The target was S-adenosylmethionine decarboxylase proenzyme from Bacteroidota.

Target sequence: MNELGLHILMEFNDCSLDILNDLESLEVAMNDAAAASKATIIKSVFHQFSPQGVTGVVVVAESHLAIHTWPEHGYAAVDFFTCNLKMDYKKAYDLLVERLNSKNHNFKSIKRGLIVSKSLENELSNS

Starting minibinder sequence: GFDDLSEEEERELLAAASGASAYLHLEAGEDSEVIRDFARNFIKIVLENDDDEEVEKLLNDPEGLKKIAELFEESYERFLAFIRQ

Computed backbone of the complex, before any changes:
Amino acid sequence: MNELGLHILMEFNDCSLDILNDLESLEVAMNDAAAASKATIIKSVFHQFSPQGVTGVVVVAESHLAIHTWPEHGYAAVDFFTCNLKMDYKKAYDLLVERLNSKNHNFKSIKRGLIVSKSLENELSNS
Amino acid sequence: GFDDLSEEEERELLAAASGASAYLHLEAGEDSEVIRDFARNFIKIVLENDDDEEVEKLLNDPEGLKKIAELFEESYERFLAFIRQ
């Protein structure tokens, strides 16, 4: 059975420092981004690093969104992990550009990263 | 389900997601400083330790980066299994 996942790697540069270290605001923004992509939110889990920075995951049906922020670099990475190819990740992206106040942003999509149980072991065993 | 996650299960989810993100950004050819940033966060979650000096010691260990990269791939596999439920 082929499992096809779509992974969207979003990069947000030149973001507002205050926003990138505000766990509550980031949680709201990420939940809103998931909703904008027409996902039903199940749960979100967020962690505040010391002295700064946030990592969070929003769990939705058949998908997950993750955010990682580095206020010291004005940078956030948002990763969209979906098995539902009809989710509107571009609406999530556009919302996040605004919420993070990012002045330099891009995304790319990946269909790679397949897990093939034996091919990985071949690479580790060939020495 | 997800609405019953323990604190340990939440930490495991965060660790798996952090490693999965690092793995994909590494495969996408992201700059090495970005990958080191992901590695720092991953280590802090996994070790439950925000001590920057201890984290940098592990990152600067000649064998540390190799082991961390292996953990990224394992985390990606674990994360995919998690979201498949």

All structures and outcomes were computed rather than measured, with each effect judged from the quality of a predicted interface.

## Mutant 1: His25Asn, Asp37Leu

With His25Asn in binder helix 1 and Asp37Leu in helix 2, the mutant ranked level with the parent sequence, here the starting design. His25 had packed against target Leu9 and hydrogen-bonded to target Asp79, whereas the shorter Asn only grazed them. Leu37 lay against target Trp70 and His73 but could not keep the aspartate's hydrogen bond to His73. Neither bond appeared essential, and neither substitution was kept.

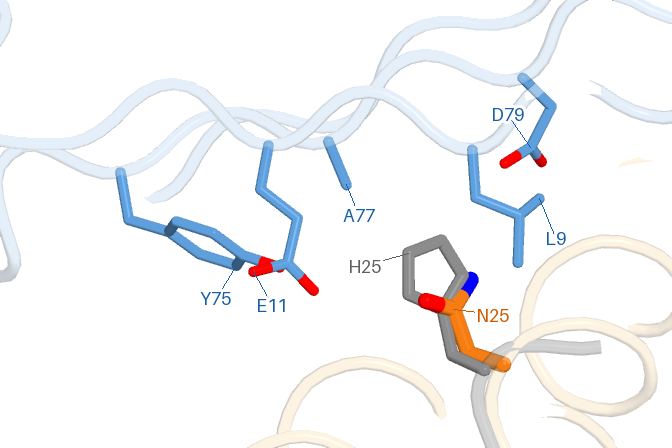
His25Asn near target Leu9, Glu11 and Asp79, with the old side chain gray, the new one orange and target residues blue. Dashes in these pictures mark polar contacts in a single prediction; the text follows the consensus of the predictions, so the two can differ.

## Mutant 2: Phe2Ile, Leu47Tyr, Leu80Met

Combining Phe2Ile, Leu47Tyr and Leu80Met left the ranking essentially unchanged. In the binder's N-terminal loop, the smaller Ile2 still reached target Val59 but no longer Ile42. Position 47 in helix 2 made no consistent contact in either form. In helix 4, Met80 packed against target His7 and Phe81, where Leu had only brushed His7. The parent sequence was retained.

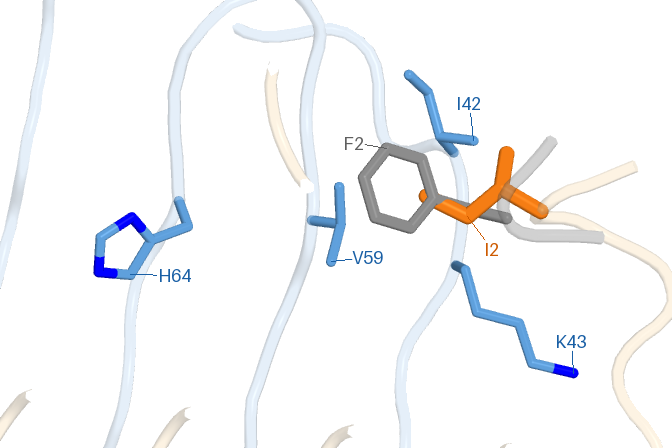
Phe2Ile beside target Ile42, Lys43 and Val59.

## Mutant 3: Leu5Met, Ser18Ile, Glu33Ser

The mutant carrying Leu5Met, Ser18Ile and Glu33Ser ranked higher and became the parent sequence. Ser18 in helix 1 had scarcely reached target His68, while Ile packed against both His68 and Thr55. Loop residue 5 stayed on target Lys43, and position 33 in helix 2 remained off the interface. A branched hydrophobic side chain covering more of the target's sheet was a plausible explanation, although Ser18Ile was never tested alone.

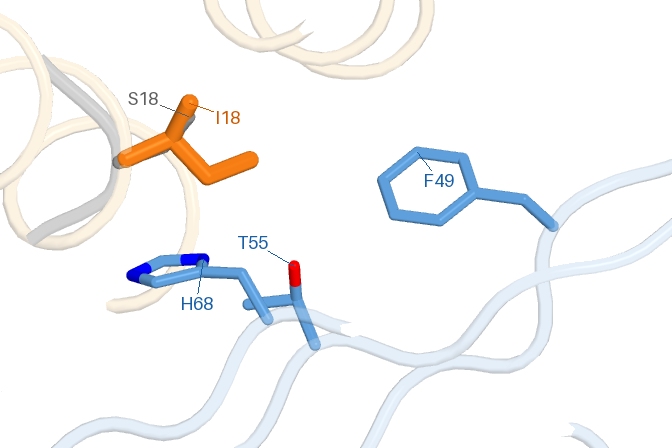
Ser18Ile with target Phe49, Thr55 and His68.

## Mutant 4: Ala20Leu, Tyr23Arg

Ala20Leu and Tyr23Arg, both in helix 1, together ranked about the same as the parent sequence and were not adopted. Leu20 rested on target Phe81, as Ala had. Tyr23 had packed against and hydrogen-bonded to target Arg112, whereas Arg23 bonded to the backbone of target Ile115. The binder shifted, and its Tyr76 lost contact with target His7, so new contacts may simply have offset old ones.

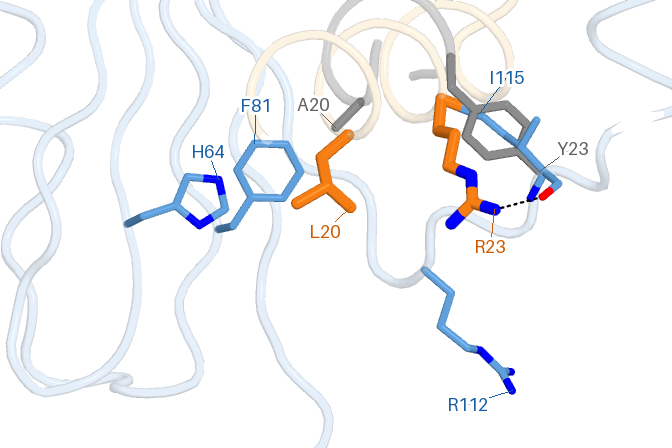
Ala20Leu and Tyr23Arg near target Phe81, Arg112 and Ile115.

## Mutant 5: Ala17Leu, Asp37Glu

Introducing Ala17Leu and Asp37Glu lowered the ranking, so the parent sequence stood. Leu17 in helix 1 packed against target Val57, Ala66 and His68, which Ala had hardly reached, but binder Leu14 lost target Thr55 and binder Ile18 lost His68. Glu37 kept the hydrogen bond to target His73 while bringing its negative charge close to target Glu72. Either crowding or repulsion could have been responsible.

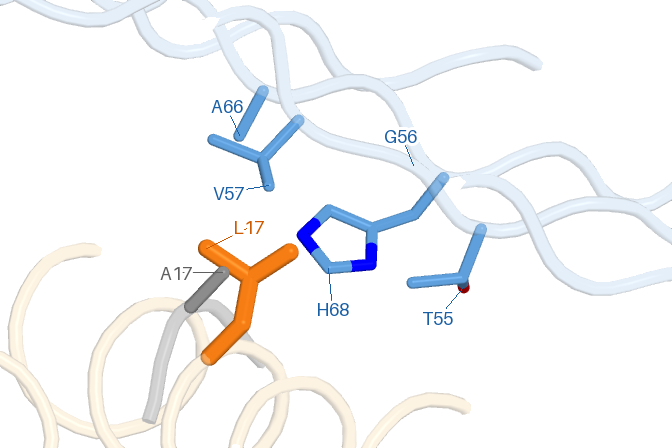
Ala17Leu among target Val57, Ala66 and His68.

## Mutant 6: Glu10Arg, Ala20Trp

The helix 1 pair Glu10Arg and Ala20Trp ranked lower and was discarded. Arg10 still lay on target Val45, but reversing the charge removed the salt bridge to target Lys43. Trp20 met target His7 and His64 instead of Phe81, and the binder moved, taking its Phe2 off target Ile42 and Val59. Since Leu had been tolerated at position 20, the indole may have exceeded the available room.

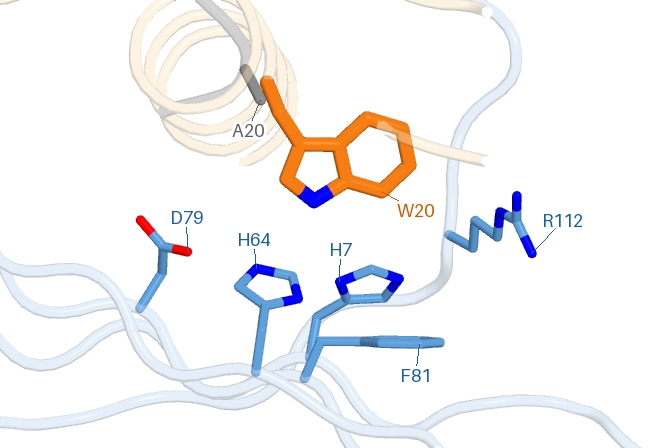
Ala20Trp near target His7, His64 and Phe81.

## Mutant 7: Leu14Asp, Arg84Phe

With Leu14Asp and Arg84Phe, the design ranked far lower, and both were dropped. Leu14 in helix 1 had packed against target Val45, His47 and Thr55; Asp made only glancing contact, probably being too short and polar for that patch. At the binder's C-terminal end, Phe84 exchanged a salt bridge with target Glu3 for packing against target Glu62 and Phe81, which may also have contributed.

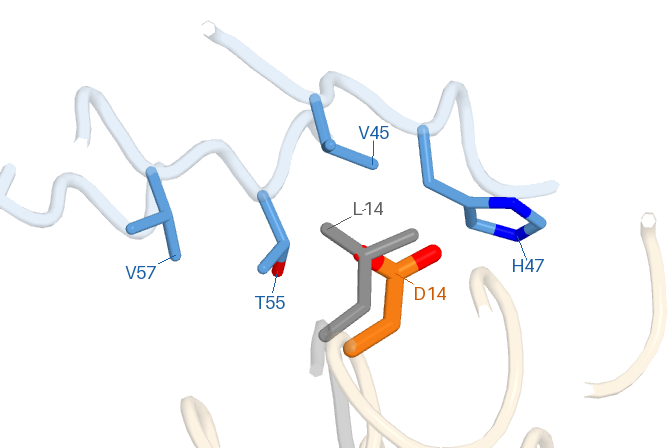
Leu14Asp facing target Val45, His47 and Thr55.

## Mutant 8: Asp3Met, Ser21Leu, Phe38Leu

Asp3Met, Ser21Leu and Phe38Leu together ranked much lower than the parent sequence, which was kept. Ser21 in helix 1 had hydrogen-bonded to target His68 and Asp79. Leu21 lost both bonds and pressed against a broad patch including target Ala66 and Ala77, and the binder shifted, suggesting a site suited to a small polar residue. Leu38 in helix 2 retained the phenylalanine's partners, target His68 and Trp70, while loop position 3 remained peripheral.

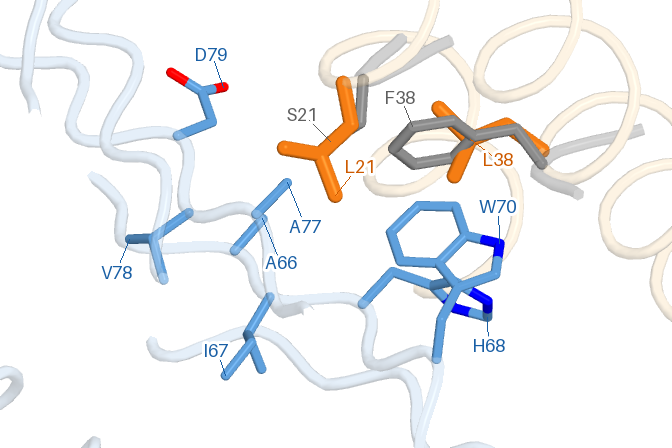
Ser21Leu and Phe38Leu with target Ala66, His68, Trp70 and Asp79.

## Mutant 9: Tyr23Leu, Lys44Met, Tyr76Asn

The combination of Tyr23Leu, Lys44Met and Tyr76Asn ranked lower and was set aside. Leu23 left target Arg112 for Leu120. Met44 in helix 2 stayed on target Phe49 but lost the lysine's hydrogen bond to the backbone of target Ser50. Asn76 in helix 4 had no stable contact, where Tyr had engaged target His7 and Arg112. Each substitution removed a hydrogen bond, so none could be singled out.

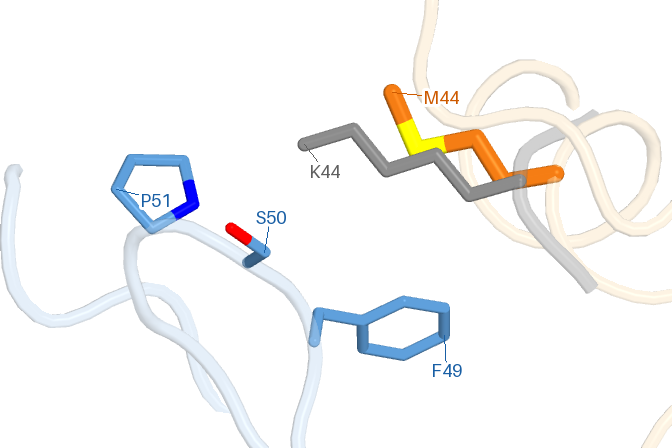
Lys44Met beside target Phe49, Ser50 and Pro51.

## Mutant 10: Phe2Met, Leu14Trp, Phe79Thr

Substituting Phe2Met, Leu14Trp and Phe79Thr gave a far lower ranking, and none was carried forward. Met2 lost the phenylalanine's packing against target Ile42, Lys43 and Val59. The smaller Thr79 in helix 4 kept target His64 and Phe81 but lost Val57. Trp14 spread onto target Phe46 and Gly56, while binder Glu10 and Lys44 lost their polar interactions, possibly because the large ring disturbed the fit.

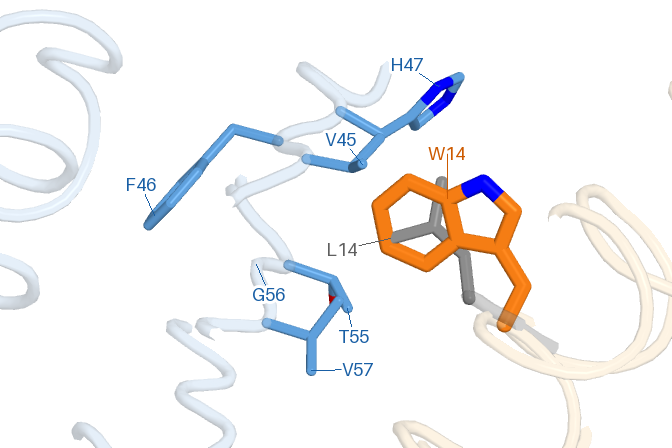
Leu14Trp against target Val45, Phe46, His47, Thr55 and Gly56.

## Mutant 11: Leu13Glu, Leu80Val

Leu13Glu with Leu80Val made no clear difference to the ranking, and the parent sequence stayed. Position 13 in helix 1 only skimmed target Val45, Val57 and Val59 in either form, which may explain why a charge was tolerated. Val80 packed against target Arg112, where Leu had been marginal to the interface. The binder shifted and its Glu10 lost the salt bridge to target Lys43, suggesting that this bridge was dispensable.

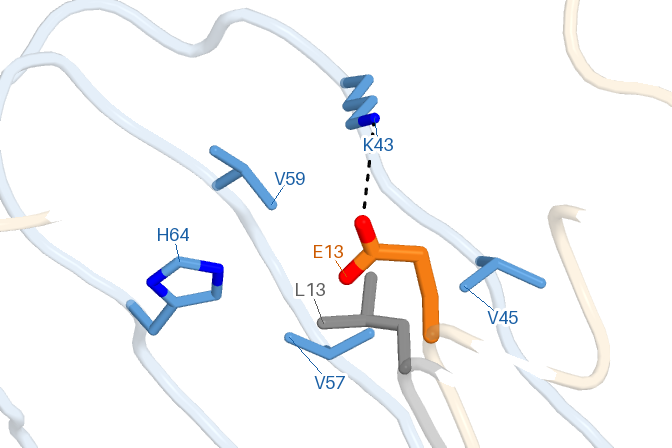
Leu13Glu near target Val45, Val57, Val59 and His64.

## Mutant 12: Leu14Phe, Tyr76Arg, Leu80His

A mutant with Leu14Phe, Tyr76Arg and Leu80His ranked lower and was not kept. Phe14 retained the leucine's partners and added target Phe46, but neighbouring binder Ile18 came off target Thr55. Arg76 lost the tyrosine's contacts with target His7 and Arg112, perhaps repelled by the latter's like charge. His80 only grazed Arg112.

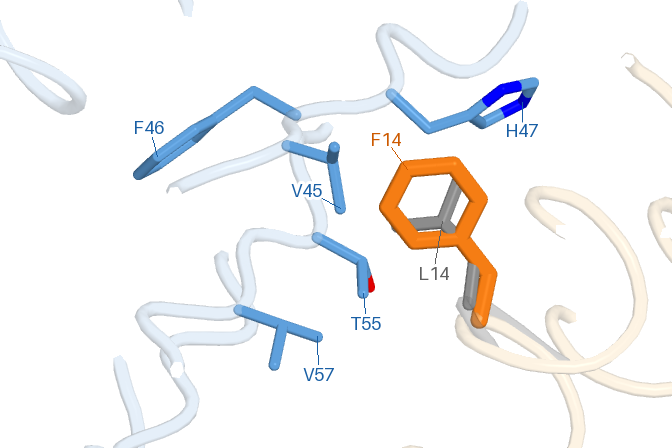
Leu14Phe over target Val45, Phe46, His47 and Thr55.

## Mutant 13: Leu14Phe, Asp37Ser

Paired with Asp37Ser, Leu14Phe ranked far lower, leaving the parent sequence in place. The binder could not be positioned reliably, so no new contacts could explain the result. Leu14 had packed against target Val45, His47 and Thr55, and Asp37 against target Trp70, so two separate parts of the interface had been altered at once.

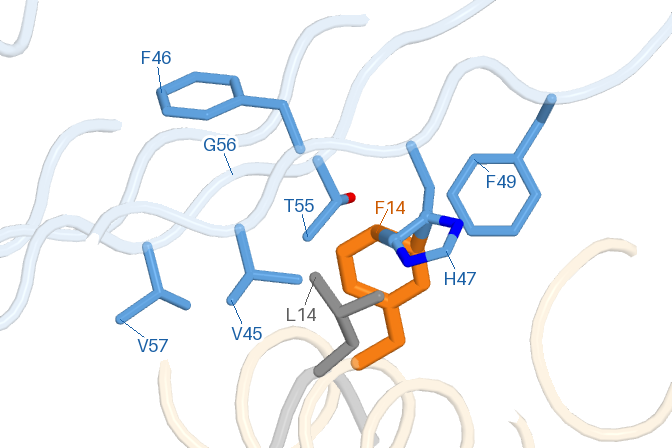
Leu14Phe with target Val45, His47, Phe49 and Thr55.

## Mutant 14: Phe2Ile, Ile45Met

Phe2Ile combined with Ile45Met ranked higher, and this mutant became the parent sequence. Ile2 kept target Val59 but gave up Ile42 and Lys43. Met45 in helix 2 packed against target His47 and Phe49, as Ile had, while binder Leu14 lost His47. The contacts did not explain the gain. Flexible Met may have fitted the two rings better, but Phe2Ile's earlier neutral showing, in different company, could not establish that.

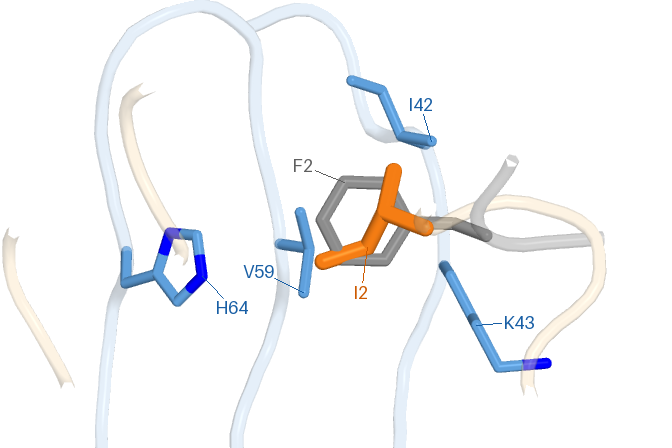
Phe2Ile near target Ile42, Lys43, Val59 and His64.

## Mutant 15: Leu24Asp, Val34Tyr, Lys44Arg

Leu24Asp, Val34Tyr and Lys44Arg together brought a lower ranking and were dropped. Leu24 in helix 1 had packed against target His7, Leu9 and Phe81. Asp left Phe81, forming a hydrogen bond to His7 and a salt bridge to target Arg112, and the binder shifted as its Tyr23 and Tyr76 lost their bonds to those residues. The carboxylate may have competed for the same partners. In helix 2, Tyr34 kept target Tyr75 and added a hydrogen bond to target Asn13, while Arg44 lost the bond to target Ser50.

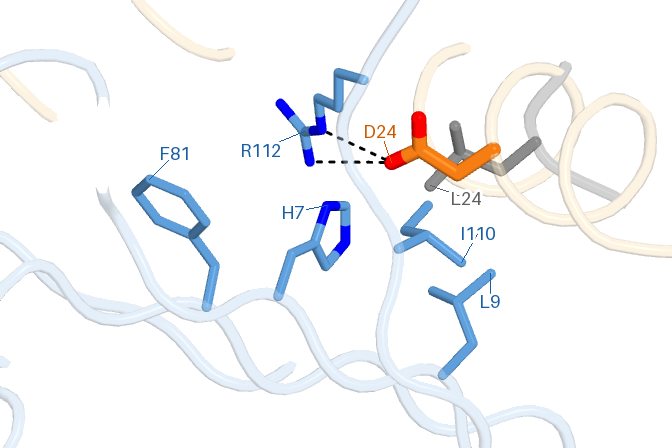
Leu24Asp among target His7, Leu9, Phe81 and Arg112.

## Mutant 16: Tyr23Gln, Asp37His

With Tyr23Gln and Asp37His, the mutant ranked lower than the parent sequence and was not retained. Gln23 only brushed target Arg112, losing the tyrosine's packing and hydrogen bond. His37 stayed on target Trp70 without bonding to His73. Leu37 had lost that bond without evident cost, so position 23 seemed the likelier cause, though neither substitution was isolated.

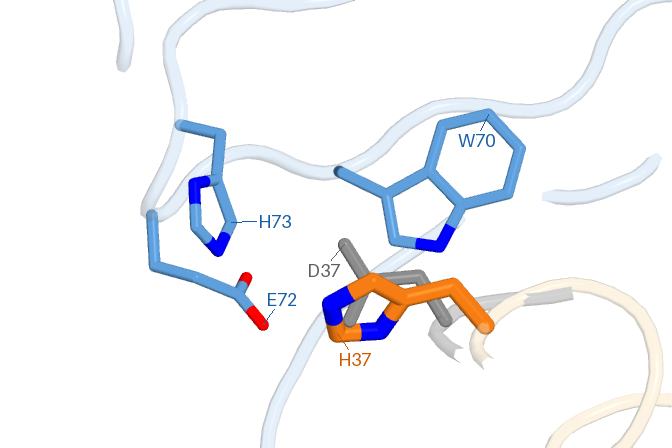
Asp37His beside target Trp70, Glu72 and His73.

## Final design and target preferences

Mutant 14 was the best design overall, ranking higher than the start with a confidently predicted interface. It carried Phe2Ile, Leu5Met, Ser18Ile, Glu33Ser and Ile45Met.

Final sequence: GIDDMSEEEERELLAAAIGASAYLHLEAGEDSSVIRDFARNFIKMVLENDDDEEVEKLLNDPEGLKKIAELFEESYERFLAFIRQ

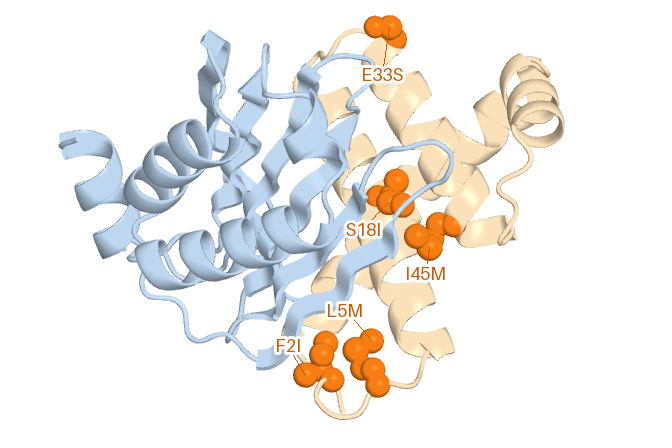
The final complex, with the target pale blue, the binder pale orange and side chains that differ from the start as orange spheres.

Because substitutions always came in groups, preferences at single positions remained inferences. The predictions favored medium-sized hydrophobic residues along binder helix 1: Leu14 on target Val45 and Thr55, Ile18 on target Thr55 and His68, and Leu24 on target His7, Leu9 and Phe81. Between them, they favored small side chains, namely Ala17, Ala20 (Leu was tolerated) and Ser21, which hydrogen-bonded to target His68 and Asp79.

In helix 2, the favored design placed Asp37 and Phe38 against target Trp70, and Lys44 and Met45 against target Phe49. Binder Tyr23 and Tyr76 offered both rings and hydrogen bonds around target Arg112 and His7, while binder Phe79 and Ile83 covered target His64 and Phe81.

The predictions disfavored designs with aromatic residues at binder position 14, Asp at 14 or 24, Leu at 17 or 21, Trp at 20, Arg at 10, Glu at 37, or Tyr76 replaced. Extra contacts from a bulkier side chain were not enough, and often came with losses among its neighbours.